# Side-chain requirements of an antibody Fv against a helix-turn-helix protein

A surface rich in arginine poses a chemical problem: a binder must compensate for the water it strips from charged groups while also fitting the acidic and nonpolar residues between them. The helix-turn-helix type 11 domain-containing protein from Enterobacteriaceae presented such a site, largely on helices.

Target sequence: MAPSPRSRSAERLVEIIIALHRNGSVNRRDLMQKFGITERTVYRDLQALSPIIEHDGKGRYQLLPTYQPCRCVHCPEANDKSSQG

Starting Fv: VH: QVQLVQSGAEVKKPGSSVKVSCKASGYTFTSYAIHWVRQAPGQGLEWMGEIAISEGETDYNQRFKGRVTITADESTSTAYMELSSLRSEDTAVYYCARVWNTDTSGLGIWGQGTLVTVSS VL: DIVMTQTPLSLSVTPGQPASISCRSSQSLLQRNVPTLLHWYLQKPGQSPQLLIYEVSNRASGVPDRFSGSGSGTDFTLKISRVEAEDVGVYYCMQQLQIPDTFGQGTKLEIK

All structures and binding effects were computed, not measured, and may be mistaken. Each step mutated the template, the best design up to that point. Numbering is sequential along each chain; binder residues are marked heavy-chain or light-chain, and unmarked residues belong to the target.

## 1. Heavy-chain T102I

Heavy-chain T102I left predicted binding about the same. In CDR-H3, threonine had rested against M32, and isoleucine reached R29 and Q33 as well. Wider coverage of this helix was apparently insufficient, and the starting Fv remained the template.

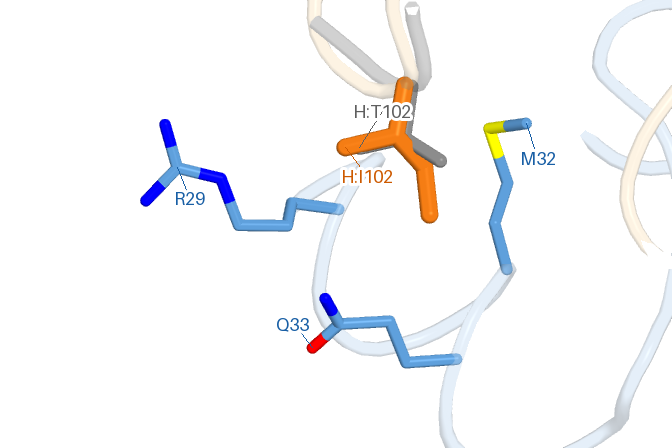
Heavy-chain T102I beside R29, M32 and Q33, with the old side chain gray, the new one orange and target residues blue. The close-ups each come from a single predicted structure, whose polar contacts are dashed; the description keeps to bonds found in a majority of the models.

## 2. Heavy-chain D103W and light-chain Q31D

Weaker binding was computed for heavy-chain D103W with light-chain Q31D. The original aspartate had paired with R29 and bonded through its backbone to R28, while the glutamine lay against Q47. The variant could not be placed reliably, so loss of the salt bridge was only a possible cause.

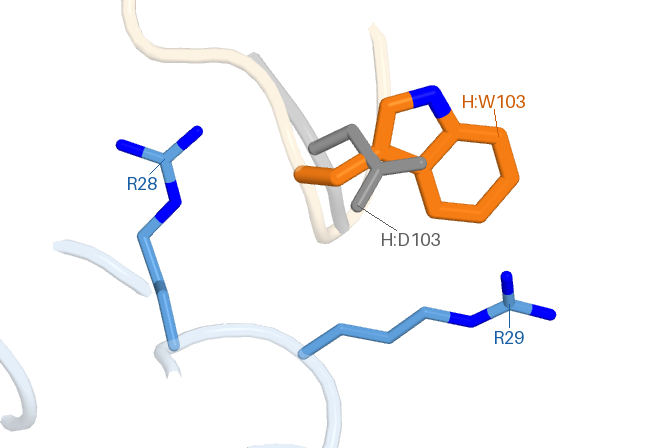
Heavy-chain D103W with R28 and R29.

## 3. Heavy-chain T102Q

Given heavy-chain T102Q, the model expected essentially unaltered binding. Glutamine extended the packing from M32 to R29 and Q33, hydrogen-bonded to Q33 and made a backbone bond to R28. The polar gains may merely have repaid the cost of desolvation.

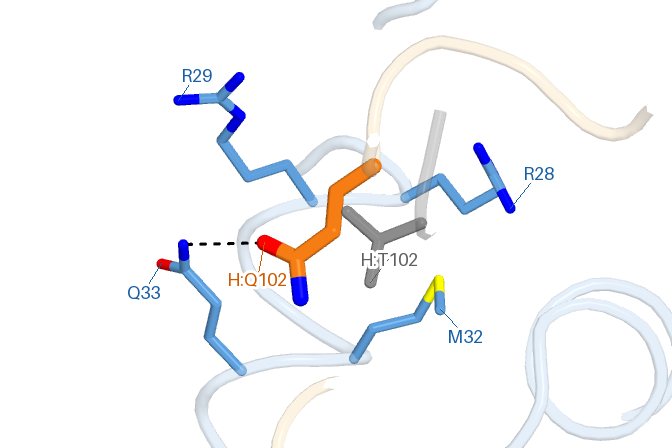
Heavy-chain T102Q among R28, R29, M32 and Q33.

## 4. Heavy-chain S54H

Modelled in complex, the heavy-chain S54H variant seemed no different as a binder. The CDR-H2 serine had hydrogen-bonded to the backbone of G36, in a target loop. Histidine leaned on that glycine instead, apparently an even exchange.

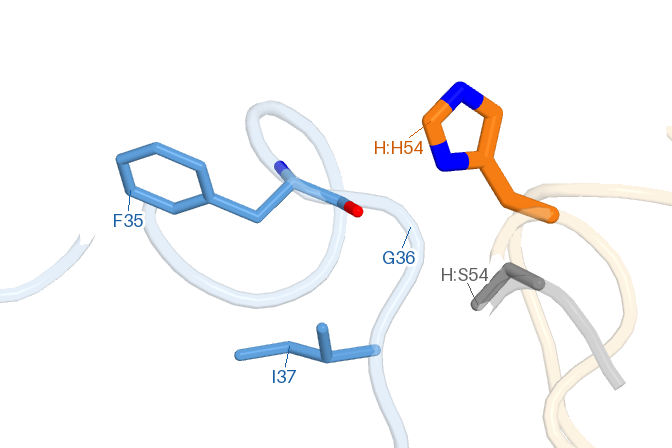
Heavy-chain S54H near F35, G36 and I37.

## 5. Light-chain N33L

Light-chain N33L moved predicted binding in neither direction. Leucine gave up the CDR-L1 asparagine's hydrogen bonds to the I53 and H55 backbone, kept the contacts with E54 and Y61, and packed against S50 and I53. Nonpolar contact plausibly offset the lost bonds.

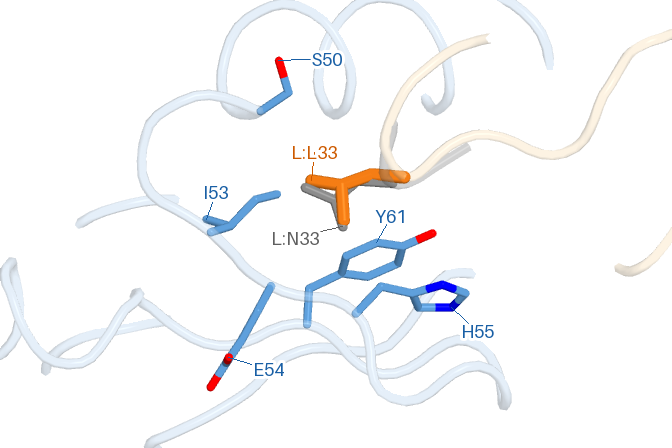
Light-chain N33L with S50, I53, E54, H55 and Y61.

## 6. Heavy-chain T102M

Tighter binding was computed for heavy-chain T102M, which became the template. Where threonine had met only M32, methionine spanned R29, M32 and Q33 and made a backbone bond to R28. Isoleucine and glutamine had covered the same patch without benefit, so the contacts alone did not explain the gain. A flexible, unbranched, nonpolar side chain may have fitted it more closely.

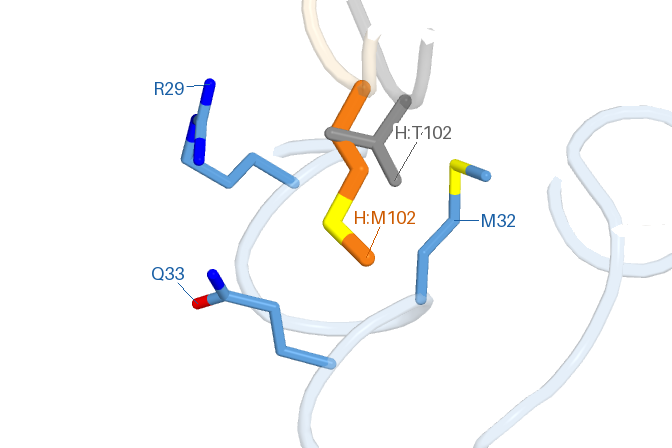
Heavy-chain T102M beside R29, M32 and Q33.

## 7. Heavy-chain S105Q

With heavy-chain S105Q, the model expected diminished binding. The CDR-H3 serine had only grazed R28, whereas glutamine pressed against E39, and light-chain hydrogen bonds around S50 and I53 rearranged. The longer side chain may have crowded the interface.

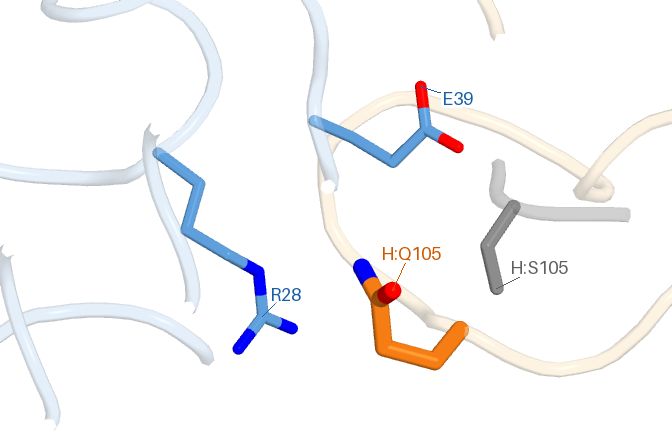
Heavy-chain S105Q with R28 and E39.

## 8. Heavy-chain A33Y

The modelled heavy-chain A33Y variant appeared a far weaker binder. Alanine in CDR-H1 had sat directly against T38. No dependable pose emerged for tyrosine, but its ring probably could not fit a space suited to a methyl group.

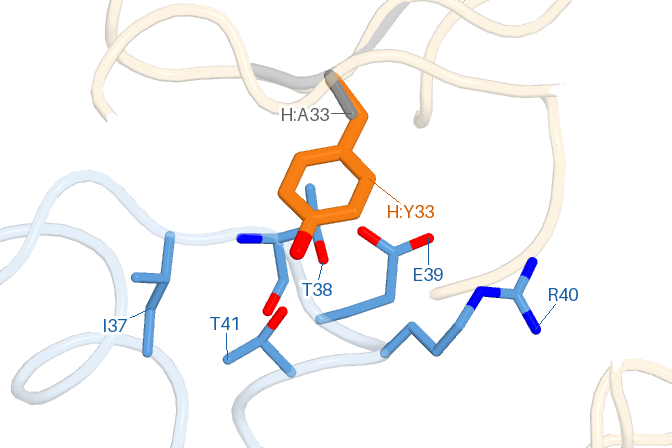
Heavy-chain A33Y laid onto the template's pose, with I37, T38, E39, R40 and T41.

## 9. Heavy-chain E55Q and light-chain Q31L

Heavy-chain E55Q with light-chain Q31L moved predicted binding upward, and both entered the template. The CDR-H2 glutamate had lacked a stable contact; glutamine packed against I37 and T41 and hydrogen-bonded to T38 and T41. The light-chain leucine still touched Q47 but lost the hydrogen bond to it. Elsewhere, heavy-chain H35 bonded to E39 and heavy-chain A52 met T38. Closer engagement around T38 was a plausible cause, although neither mutation was tested alone.

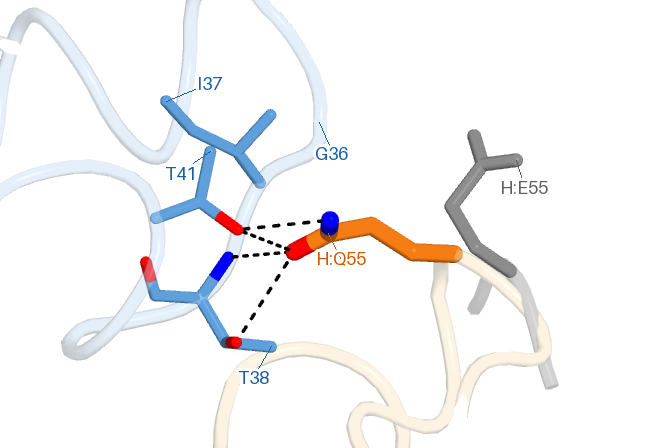
Heavy-chain E55Q near G36, I37, T38 and T41, with the old binder laid onto the new pose.

## 10. Heavy-chain Q55E and E57K, light-chain L31Q and R32I

For heavy-chain Q55E and E57K with light-chain L31Q and R32I, the computed binding was tighter. This became the template, undoing both mutations of step 9.

The restored glutamate kept the hydrogen bonds to T38 and T41, which therefore did not require an amide, and the restored glutamine bonded to Q47 again. Heavy-chain K57 replaced a glutamate with no persistent partner and brought a like charge near R44. Light-chain I32 only brushed S50, much as arginine had, while light-chain V34 gained packing against I53. These contacts did not reveal which mutation mattered.

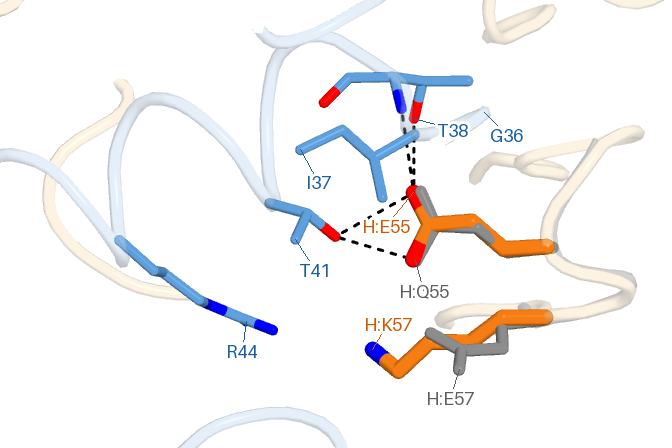
Heavy-chain Q55E and E57K, with target G36, I37, T38, T41 and R44.

## 11. Heavy-chain Y32F and S54D

Given heavy-chain Y32F and S54D, the model expected greatly diminished binding. Tyrosine had scarcely reached T38 and E39, and phenylalanine settled on M32. Aspartate exchanged serine's bond to G36 for contacts with I37 and T38, while heavy-chain E55 lost its hold on I37 and the T38 backbone. The adjacent carboxylates may have competed for this loop, though the two mutations were not separated.

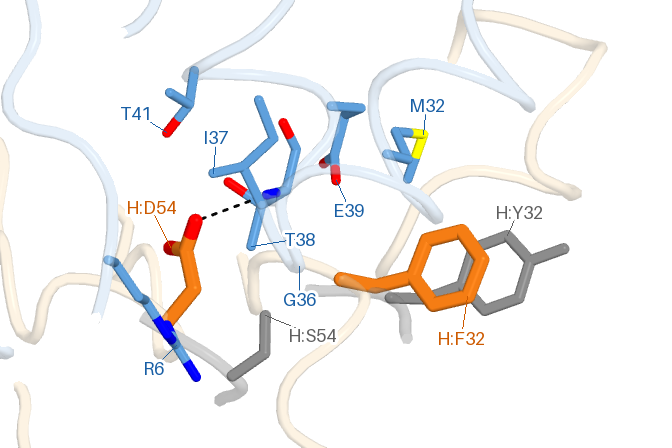
Heavy-chain S54D and Y32F, with target M32, G36, I37, T38 and E39.

## 12. Light-chain I32R

In the modelled complex, the light-chain I32R variant seemed a weaker binder. Arginine bonded to the backbone of S50, which isoleucine had merely skimmed, but heavy-chain A33 and H35 lost their bonds to target E39, and heavy-chain S105 left Y43. This reversal supported a contribution from isoleucine in step 10, perhaps through the seating of the whole Fv.

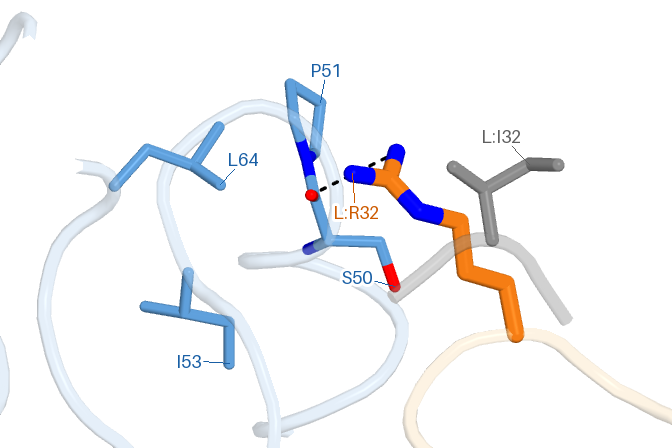
Light-chain I32R near S50, P51, I53 and L64.

## 13. Heavy-chain A52G

Heavy-chain A52G sent predicted binding downward. The CDR-H2 alanine had packed against T38, which glycine hardly reached, and heavy-chain A33 lost its backbone bond to E39. Removing the methyl group probably left a gap and loosened the loop.

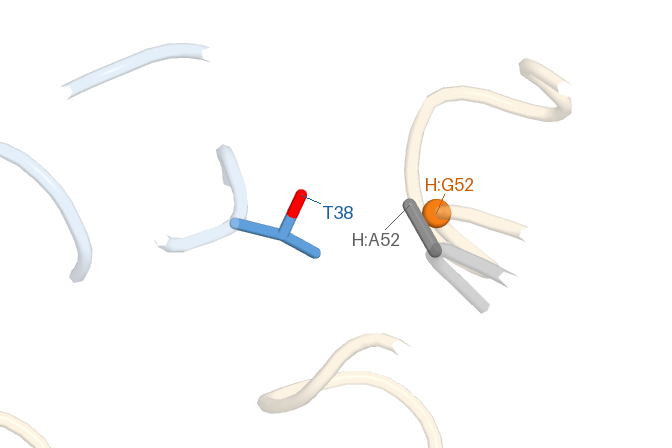
Heavy-chain A52G beside T38.

## 14. Heavy-chain S105D

Much weaker binding was computed for heavy-chain S105D. Serine in this template lay against Y43; aspartate hydrogen-bonded to it and contacted R28, while heavy-chain T104 lost its backbone bond to that arginine. Burying a carboxylate may have cost more than it returned. Together with step 7, this suggested a preference for a small, neutral residue.

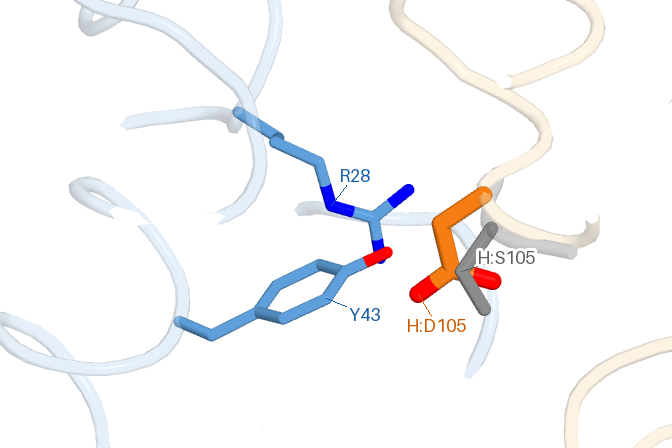
Heavy-chain S105D with R28 and Y43.

## 15. Heavy-chain E50I and light-chain Q96Y

With heavy-chain E50I and light-chain Q96Y, expected binding was sharply diminished. Isoleucine retained glutamate's packing against R40 but not its salt bridge. In CDR-L3, tyrosine also met R40, where glutamine had made only glancing contact. Enclosing the arginine while removing a countercharge was a likely penalty, though each mutation's share was unknown.

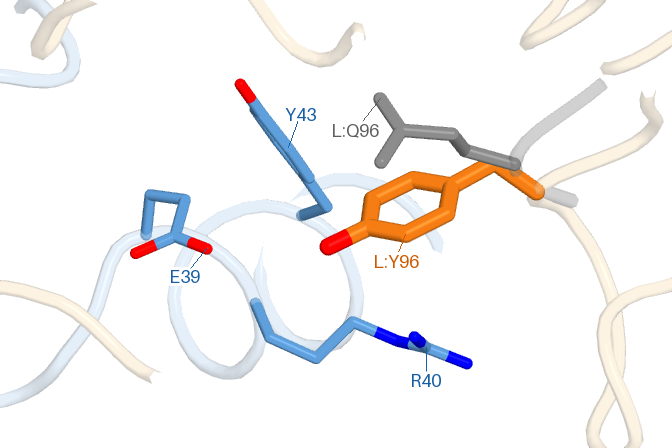
Light-chain Q96Y with E39, R40 and Y43.

## 16. Heavy-chain A52R, D59G, V99A and D103G

The variant carrying heavy-chain A52R, D59G, V99A and D103G was modelled as a far weaker binder. Arginine kept alanine's contact with T38 but placed positive charge near R40. Heavy-chain G59 lost marginal contacts with R40 and R44, heavy-chain A99 largely withdrew from E39, and heavy-chain G103 traded the R29 salt bridge for backbone bonds to R28 and Y43. Charge matching and packing probably both suffered, but no single cause was isolated.

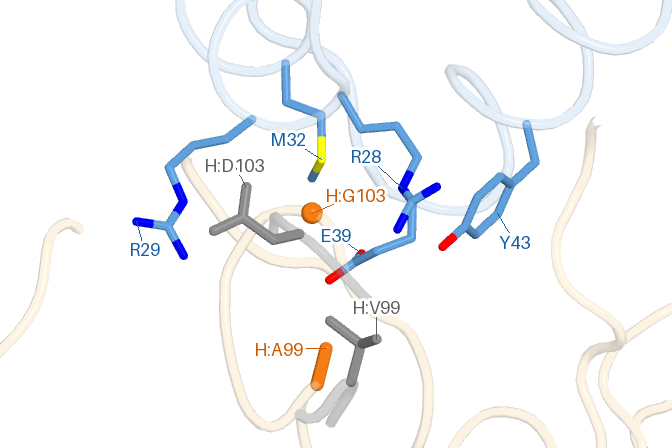
Heavy-chain D103G and V99A, with target R28, R29, M32, E39 and Y43.

## 17. Heavy-chain S54W

Heavy-chain S54W drove predicted binding steeply downward. In place of serine's hydrogen bond, tryptophan packed against G36 and the N-terminal P3, P5 and R6. The pose shifted, and heavy-chain contacts with T38 and E39 were lost. Since histidine had been tolerated on an earlier template, the larger indole may have exceeded the available room.

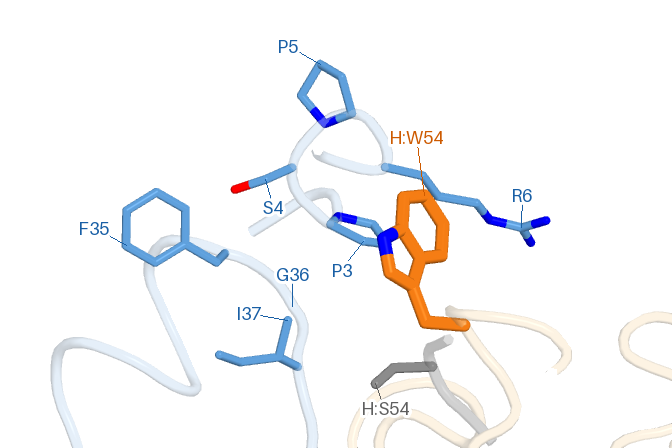
Heavy-chain S54W with P3, P5, R6 and G36.

## What the predictions favored

The best design was that of step 10, predicted to bind far better than the start, with a moderately confident interface. It retained heavy-chain E57K and T102M and light-chain R32I.

Final Fv: VH: QVQLVQSGAEVKKPGSSVKVSCKASGYTFTSYAIHWVRQAPGQGLEWMGEIAISEGKTDYNQRFKGRVTITADESTSTAYMELSSLRSEDTAVYYCARVWNMDTSGLGIWGQGTLVTVSS VL: DIVMTQTPLSLSVTPGQPASISCRSSQSLLQINVPTLLHWYLQKPGQSPQLLIYEVSNRASGVPDRFSGSGSGTDFTLKISRVEAEDVGVYYCMQQLQIPDTFGQGTKLEIK

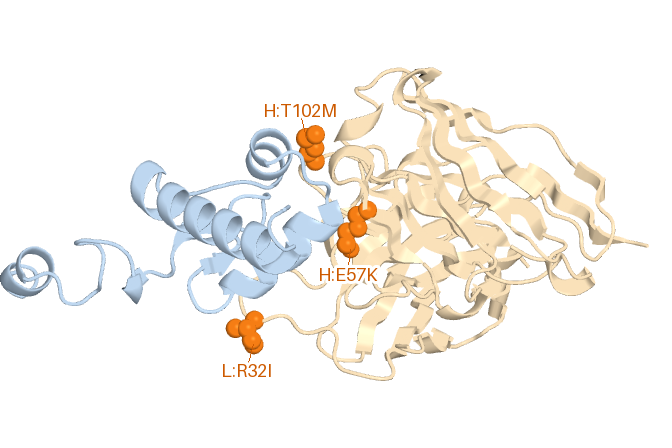
The final complex, with the target pale blue, the binder pale orange and side chains that differ from the start as orange spheres.

The predictions favored methionine at heavy-chain 102, against R29, M32 and Q33, and isoleucine over arginine at light-chain 32. Heavy-chain K57 was never assessed alone. Acidic partners for the target's arginines persisted: heavy-chain E50 and light-chain D101 for R40, heavy-chain D103 for R29, and light-chain E55 for R28.

Around T38, the preference was for alanine at heavy-chain 33 and 52, with a hydrogen-bonding glutamate or glutamine at heavy-chain 55. Serine or histidine served at heavy-chain 54, and asparagine or leucine at light-chain 33, while heavy-chain 105 did best as serine. The changes to avoid were large aromatics against the G36–T38 loop, glycine at heavy-chain 52, a longer or charged residue at heavy-chain 105, and combinations that removed salt bridges to R29 or R40.